The target is the cell division control protein 45 homolog from Saccharolobus solfataricus.

Target sequence: MVKRNSKEIVMEVFLGEPNNQEIREVVRNVYSKDNLCLSAYYSIEPILFSFIISKNTKNSFTLSFIPEECETQIRLDANGKWIIDNKKKYFLGQNSFCSYLPITAEDVLPIVSCIITSTILDRRSLSEWELETIREMEKFDMTIEKNLKIPAYKTLPAFLSLMFSLDPYIPGISGNRENAISLIREVNASEISKLEDLNESQLNTLLFRIISTIVKENPKFTRDDIITDRFFYLDYDILELAFSLIYSFDTIGSNEILQFVLSSSYAEALISRFRQTLSKGFSINSIENKQSYYIVETSNLTSPLLAQIILLQLQKIRRDKMIVIRDNDRLFTSRFFIPSVKKEGLIKIDDRVKNLIGI

Starting nanobody binder, numbered sequentially along its chain: EVQLVESGGGLVKPGGSLRLSCAASGFTFSSYYMAWFRQAPGKEREFVSAIYSGGSTYYADSVKGRFTISRDNAKNSLYLQMNSLRAEDTAVYYCVTYTREGDKITIYWGQGTLVTVSS

In silico complex, binder last:
């Protein structure tokens, strides 16, 4: 996890705006190499970026999580995102690395998923450059509309869409099947109705309830946080897919991301696994603030990264310490939070791990 | 060292069939994802079919129902049975895998085998 402070923000201002055309050219040069070794930090965006490029390498591609091992590097520091190639540094600001990739029909789904995942993890809106990049994908039948930031609102029964909502996290509703059903009944809708099918009165009542509930935990929450640009491609809701990618990346590892990039139909497996997990219900039961980590007690929510995304919205934590999940007698985190531990997926917190990370 | 060697390409008339093979060495074949990609002249590489280590298979919409991917773990070989071939199937077909060693993930491409579908 990278944390920014006020001195580093001042340095970013001196760096100026990204030179998007220059960065696009550097990415094209990297994209065209016959053999490529790329060093990246352990996060889903640099991994997606790397594997998309790998589809164009002629002979071989290596992604290394060992810093500076390769001449081509993608980095994150307090000022923002960087590409290093042939010892030259190129500043991206906060823009997704994937917003500079060549857009082909084969790569629309991985690229848009990468950009949206980046905004979720960074807790930011799309930049103008990123939105322009996504708009180029409309030629490939990408659909863009302003609508509910609720997953699969066009295709799932409304109570499942609400139950599956992680951003926004809706206290008492997200992860809670019975309460999600009850809320849909309160707005006089059928349990099998889709959120898309609600009339204006039903929708306004539902939005009032959702906003009122969230504001109790996050007073800064507004309508703009739940009515946002929504993106759909090949019947996939990109928001739902992005969360499915985050879940599998965090709980299983980078090979899940590679399989998705190499075969975009793997998206169905990612979404199905994530829906099955969420369908069991989940809860965040308690938070303990320790000196060097948060202990988050959960039921059926095993991704420390997803727990962080939820708890930051609720203003229950800061982005200053790693997340440790307690699920019954198990204490674990994931490689996202302790990248020096080279095992991917969920990492049990035992004496060896404590010594390695100094806790 | 990982090596992927494709074979079985050739000239075939529309409606015909071909069977591609990929001989793999240098890794534990049964543990890894295997796939076929193809690249027509002047176009990007595109996904054709994949078989995961657990045996699940996936196909691009353009080949579904006509192509069948399979693997023989005893022979370290990947296959693509191509039936009802069309002119638009003309491409160089590549075998691909990836391996993992510690903090490195390496993706390997074969040299390719040319399939030409022409009357």
């Amino acid at each position: 996890m990278v944390k920014r402070n006020s001195k580093e923000i001042v340095m970013e201002v001196f760096l100026g705006e990204p030179n998007n055309q220059e960065i696009r050219e550097v990415v094209r040069n990297v994209y065209s190499k016959d053999n490529l070794c790329l060093s990246a930090y352990y996060s889903i965006e640099p991994i997606l970026f790397s594997f998309i490029i790998s589809k164009n390498t002629k002979n071989s591609f290596t992604l290394s999580f060992i810093p500076e091992e390769c001449e081509t590097q993608i980095r994150l520091d307090a000022n923002g995102k960087w590409i290093i190639d042939n010892k030259k540094k190129y500043f991206l600001g906060q823009n997704s690395f994937c917003s500079y990739l060549p857009i082909t029909a084969e790569d629309v789904l991985p690229i848009v998923s990468c950009i949206i995942t980046s905004t979720i993890l960074d807790r930011r809106s799309l930049s103008e450059w990123e939105l322009e990049t996504i708009r180029e994908m409309e030629k490939f039948d990408m659909t863009i509309e302003k609508n509910l930031k609720i997953p699969a609102y066009k295709t799932l029964p409304a109570f499942l869409s609400l139950m599956f909502s992680l951003d926004p996290y809706i206290p008492g509703i997200s992860g809670n099947r019975e309460n999600a059903i009850s809320l849909i009944r309160e707005v006089n809708a059928s349990e099998i109705s889709k959120l898309e099918d609600l009339n204006e009165s039903q929708l306004n009542t539902l939005l009032f309830r959702i906003i009122s509930t969230i504001v109790k935990e996050n007073p800064k929450f507004t309508r703009d946080d739940i009515i946002t640009d929504r993106f759909f491609y090949l019947d996939y809701d990109i928001l739902e897919l992005a969360f499915s990618l985050i879940y599998s990346f965090d709980t299983i590892g980078s090979n899940e991301i590679l399989q998705f990039v190499l075969s975009s139909s793997y998206a169905e497996a990612l979404i199905s696994r994530f829906r099955q997990t969420l369908s069991k219900g989940f809860s965040i039961n308690s938070i303990e603030n320790k000196q060097s980590y948060y202990i988050v007690e959960t039921s059926n929510l095993t991704s420390p990264l997803l727990a962080q995304i939820i708890l930051l919205q609720l203003q229950k934590i800061r982005r200053d310490k790693m997340i440790v999940i307690r699920d019954n007698d198990r204490l674990f985190t994931s490689r996202f939070f302790i990248p020096s531990v080279k095992k991917e997926g969920l990492i049990k917190i035992d004496d060896r791990v404590k010594n390695l990370i100094g806790i | 060292e990982v090596q992927l060697v494709e074979s079985g390409g050739g000239l075939v008339k529309p409606g015909g069939s071909l069977r591609l093979s990929c001989a793999a060495s240098g890794f534990t074949f049964s543990s890894y994802y295997m796939a076929w990609f193809r690249q027509a002249p002047g176009k990007e590489r595109e996904f054709v079919s994949a078989i995961y280590s657990g045996g699940s298979t996936y196909y691009a919409d353009s080949v579904k129902g006509r192509f069948t991917i399979s693997r023989d773990n005893a022979k370290n070989s990947l296959y693509l049975q191509m039936n009802s071939l069309r002119a638009e199937d003309t491409a160089v077909y590549y075998c691909v895998t990836y391996t993992r060693e510690g903090d490195k993930i390496t993706i390997y491409w074969g040299q390719g085998t040319l399939v030409t579908v022409s009357s």

Every structure and effect described here comes from computational prediction rather than measurement.

The first candidate, A35→Y/Y52→F/Y58→R, is predicted to bind about as well as the starting design, which remains the reference. In the binder's CDR1, tyrosine 35 reaches target L262, where alanine had no steady contact, while binder Y33 loses that same partner. In CDR2, F52 keeps target Q259 but gives up Y266. Framework R58 still lies against target Y266 and adds hydrogen bonds to S265. Gains and losses may be cancelling.

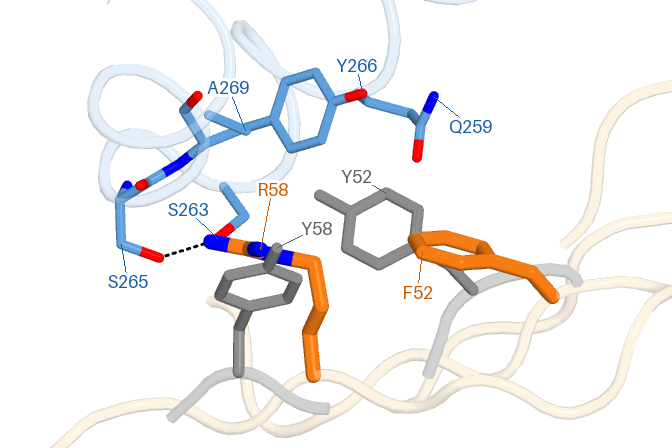
Y58→R and Y52→F near target Q259, S265 and Y266, with old side chains in gray, new ones in orange and target residues in blue. Dashes in these pictures mark polar contacts in a single prediction; the text follows the consensus of the predictions, so the two can differ.

With Y58→L/K104→Y/Y108→S, the modelled interaction is essentially unchanged, and the mutations are dropped. Leucine 58 shifts from target Y266 to Q259 and S263. In CDR3, tyrosine 104 replaces lysine's salt bridge to target E69 with a hydrogen bond and rests against S64, I66 and E69, perhaps making up for the lost charge pairing. Binder position 108 only grazes target N59 with either side chain.

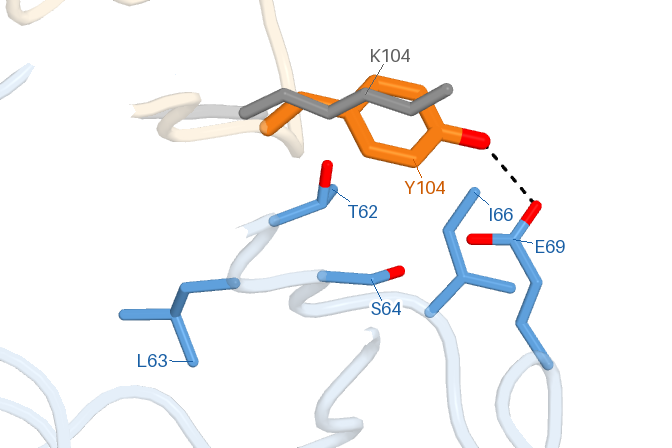
K104→Y beside target T62, S64, I66 and E69.

Y33→S/K104→R also makes no appreciable difference to predicted binding, so the reference stands. The small serine at 33 loses tyrosine's contact with target L262 and merely brushes Q259. Arginine 104 preserves the positive charge and the salt bridge to target E69, though it leaves T62 and S64.

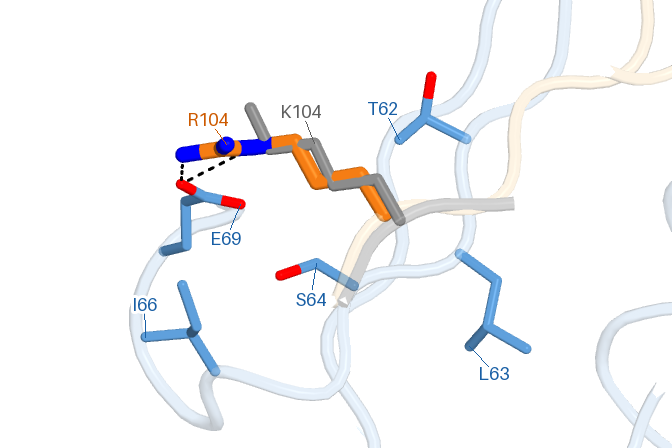
K104→R with target T62, S64 and E69.

A35→Y on its own strengthens the modelled interaction and becomes the reference. Where alanine made no lasting contact, tyrosine sits against target L262 and hydrogen-bonds to Q259. Nearby, binder Y33 loses L262, and binder Y98 trades packing against target N255 for a hydrogen bond to it. The ring probably fills unused space beside this target helix. In hindsight, the changes at 52 and 58 together seem to have masked its benefit in the first candidate.

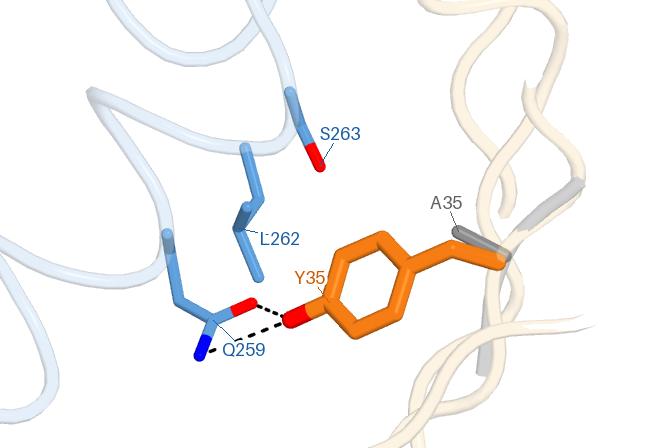
A35→Y next to target Q259, L262 and S263.

R100→H/I107→T/Y108→Q, all in CDR3, is predicted to impair binding severely and is discarded. Histidine 100 loses arginine's salt bridge to target E344 and hydrogen bond to S254. Threonine 107 retains the backbone pairing with target F61 and adds contacts there, but lacks isoleucine's hydrophobic packing against F51 and L258. Glutamine 108 lets go of target S60. Any of these losses could contribute.

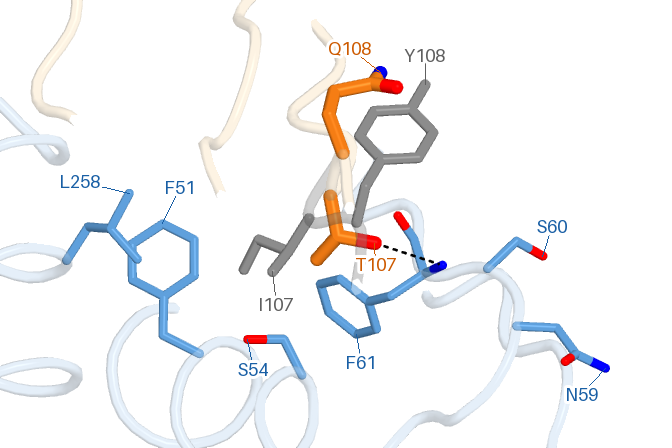
I107→T and Y108→Q among target F51, S60, F61 and L258.

For Y58→K/K104→Y/I105→L, the modelled interaction gets much weaker, leaving the reference in place. Lysine 58 hardly reaches target Y266, and tyrosine 104 again exchanges the E69 salt bridge for a hydrogen bond. Leucine 105 keeps isoleucine's contact with target F51 and backbone bond to L63, and also touches I47 and F65. Elsewhere, binder Y35 loses its hydrogen bond to target Q259. Similar losses at 58 and 104 were tolerated earlier, so the contacts do not readily explain so large a drop.

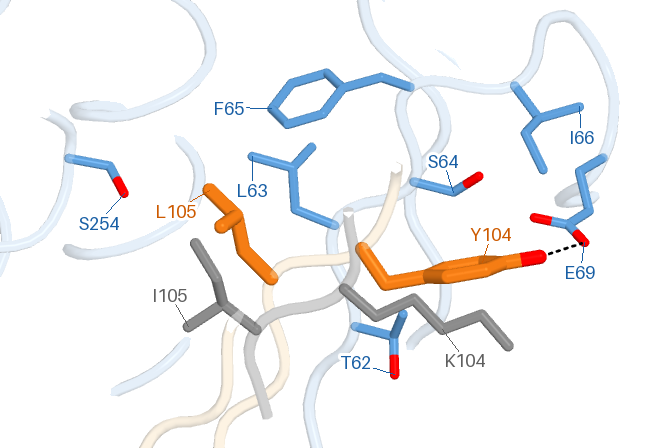
I105→L and K104→Y along target L63, S64, F65, I66 and E69.

Y33→A/M34→A/Y98→W/K104→R is predicted to improve binding slightly, and all four mutations enter the reference. Alanine 33 gives up a contact with target Q259, while position 34 has no steady partner before or after. In CDR3, tryptophan 98 stays on target L258 and lies against N255 instead of hydrogen-bonding to it. Arginine 104 keeps the salt bridge to target E69 and moves from T62 to I66. The small gain cannot be assigned to any one mutation.

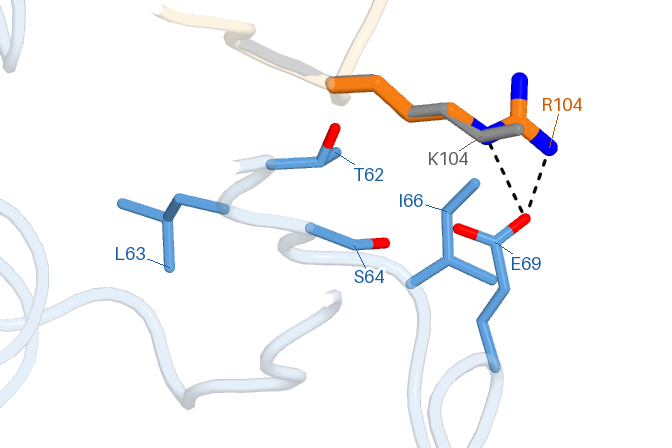
K104→R alongside target T62, I66 and E69.

Y35→L/D103→I/I105→N/I107→L greatly weakens the modelled interaction and is not kept. Leucine 35 scarcely meets target L262, and isoleucine 103, in CDR3, cannot form aspartate's salt bridge to target R335. Asparagine 105 loses target F51, while leucine 107 loses both F51 and L258. The backbone hydrogen bonds from binder 103, 105 and 107 to target F65, L63 and F61 all survive, which suggests that pairing with this strand is insufficient without suitable side chains.

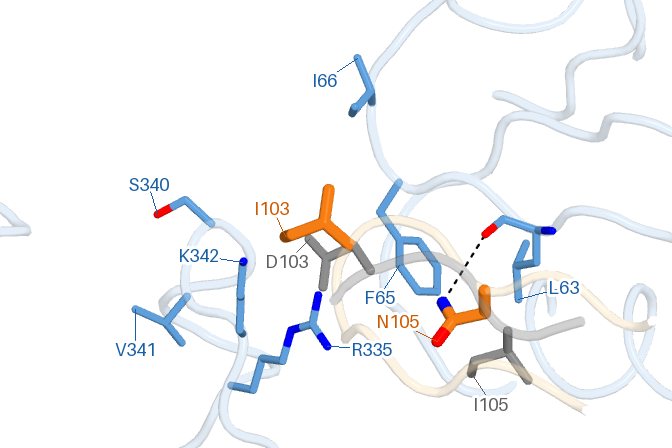
D103→I and I105→N near target L63, F65, R335 and K342.

Predicted binding also falls sharply with Y35→L/R100→L/R104→Y, so the reference holds. Leucine 35 does maintain contact with target L262 this time. Leucine 100 touches target E344 but offers neither the salt bridge nor arginine's hydrogen bonds to S254 and N255. Tyrosine 104 hydrogen-bonds to target E69 without pairing with its charge. Removing both positive side chains from their acidic partners is a plausible cause, although losing the ring at 35 may matter too.

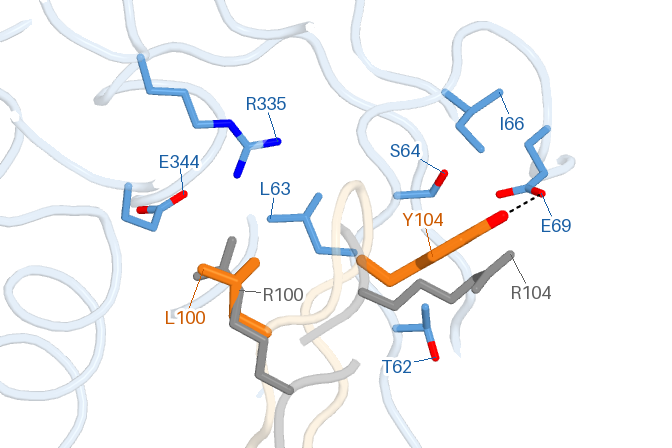
R104→Y and R100→L with target I66, E69, R335 and E344.

Y35→F/Y52→F/S56→E/W98→Y makes the modelled interaction slightly stronger and is carried forward as the reference. Phenylalanine 35 contacts target L258 and S263 as well as L262, and phenylalanine 52 adds target Y266 to its contact with Q259. The restored tyrosine 98 regains its hydrogen bond to target N255. Position 56, in CDR2, has no steady contact either way. Broader aromatic packing on this helical surface may account for the gain, but no mutation is tested alone.

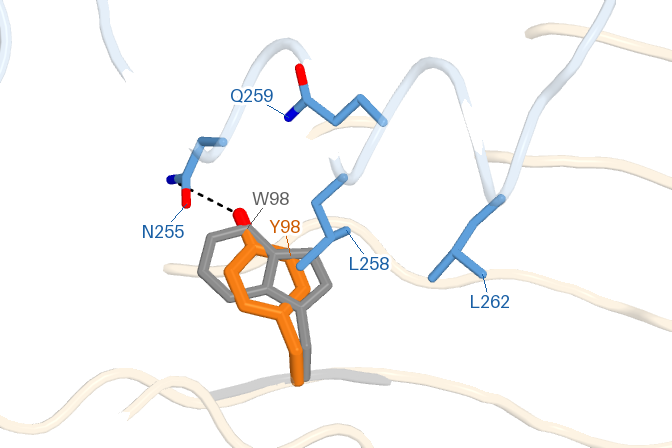
W98→Y beside target N255, L258, Q259 and L262.

E56→S/T99→V leaves predicted binding about where it was and is not adopted. Neither binder position engages the target steadily before or after, which fits the lack of effect.

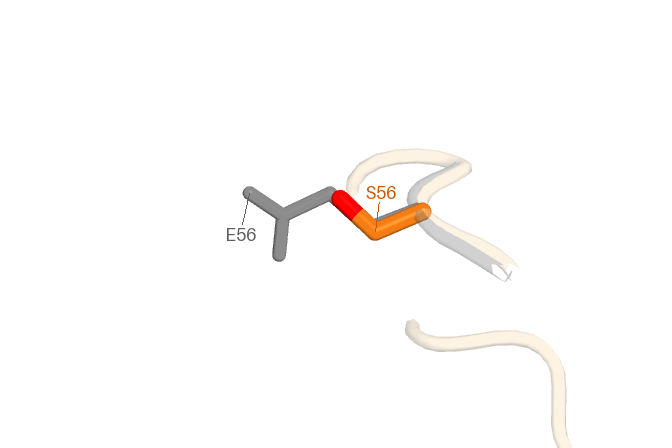
E56→S, with no target residue close enough to be drawn.

The modelled interaction gets weaker with R104→H/Y108→S, and the reference is retained. Histidine 104, usually uncharged, has a hydrogen bond to target E69 in place of the salt bridge. Serine 108 loses tyrosine's packing against target S60, and neighboring binder W109 loses contacts with target S54 and T57. The second candidate tolerated both serine 108 and the loss of this salt bridge, so the cost may depend on histidine itself or on the surrounding design.

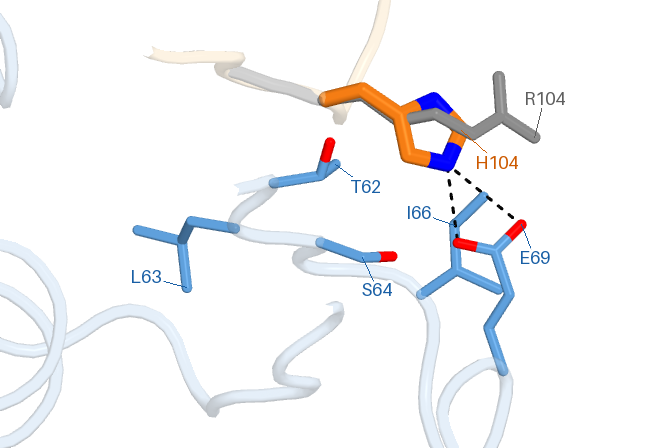
R104→H near target T62, S64, I66 and E69.

A33→S/E56→S is predicted to be about neutral for binding, and the reference stays. Serine 33 turns alanine's marginal contact with target Q259 into a hydrogen bond, while position 56 still has no partner. A new hydrogen bond can bring little when it merely replaces one to water, which may be the case here.

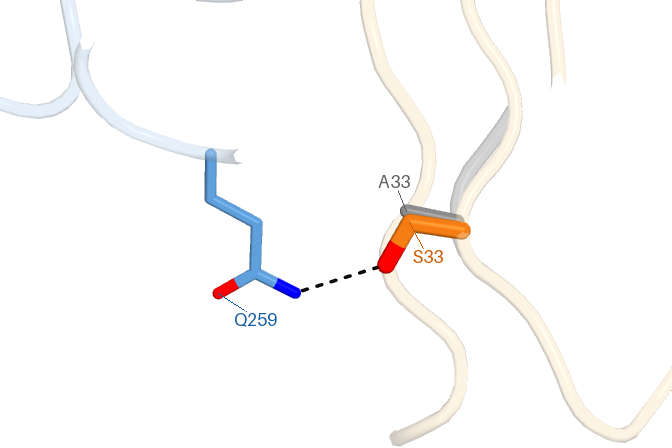
A33→S next to target Q259.

R100→H alone is predicted to impair binding and is set aside. Histidine still hydrogen-bonds to target N255 and touches E344, but loses the E344 salt bridge and the hydrogen bond to S254. Arginine's reach and charge therefore appear to outweigh any repulsion from nearby target R335.

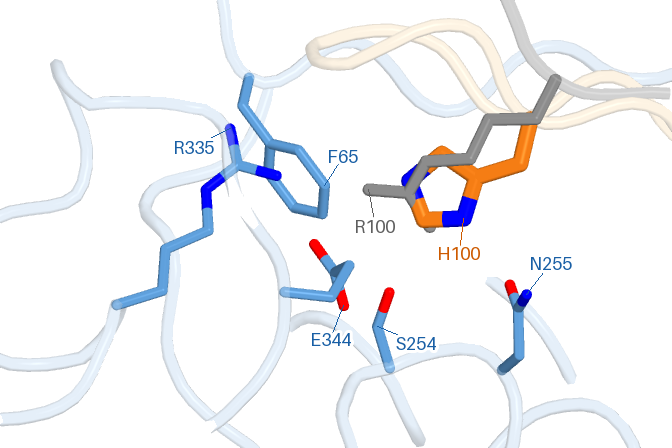
R100→H among target S254, N255, R335 and E344.

The best design overall is the standing reference, Y33→A/M34→A/A35→F/Y52→F/S56→E/K104→R relative to the start. Its interface is confidently modelled, and it is predicted to bind far better than the starting nanobody.

Final sequence: EVQLVESGGGLVKPGGSLRLSCAASGFTFSSYAAFWFRQAPGKEREFVSAIFSGGETYYADSVKGRFTISRDNAKNSLYLQMNSLRAEDTAVYYCVTYTREGDRITIYWGQGTLVTVSS

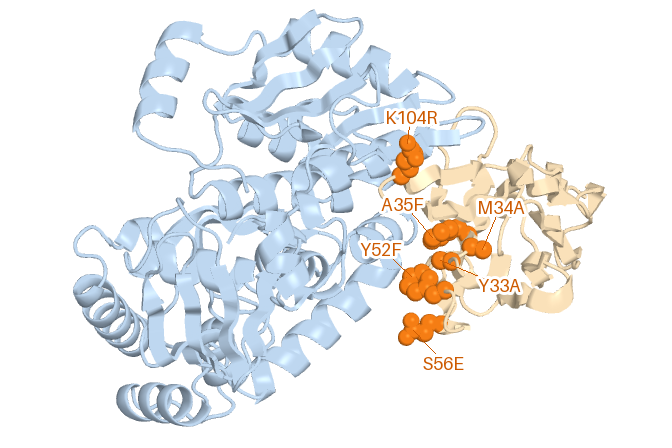
The whole final complex, with the target in pale blue, the binder in pale orange and side chains that differ from the start as orange spheres.

Against this target, the predictions favor a CDR3 whose backbone pairs with target F65, L63 and F61, continued by framework W109 against target N59. Along it they favor isoleucines at 105 and 107 facing the target's hydrophobic F51 and L258, and complementary charges: binder R100 with target E344, D103 with R335, and arginine or lysine at 104 with E69. Of these, only R100 is supported by an isolated mutation.

On the target's helical surface from N255 to Y266, the predictions favor aromatic side chains, most clearly tyrosine or phenylalanine at binder 35 against target L262, accompanied by rings at 37, 47, 52, 58 and 98. Binder positions 33 and 56 look permissive. The predictions argue against histidine at 100 and, with less certainty because the mutations came in groups, against leucine at 35, lysine at 58, histidine at 104, removing the charge at 103, and replacing the isoleucines at 105 and 107, even with leucine.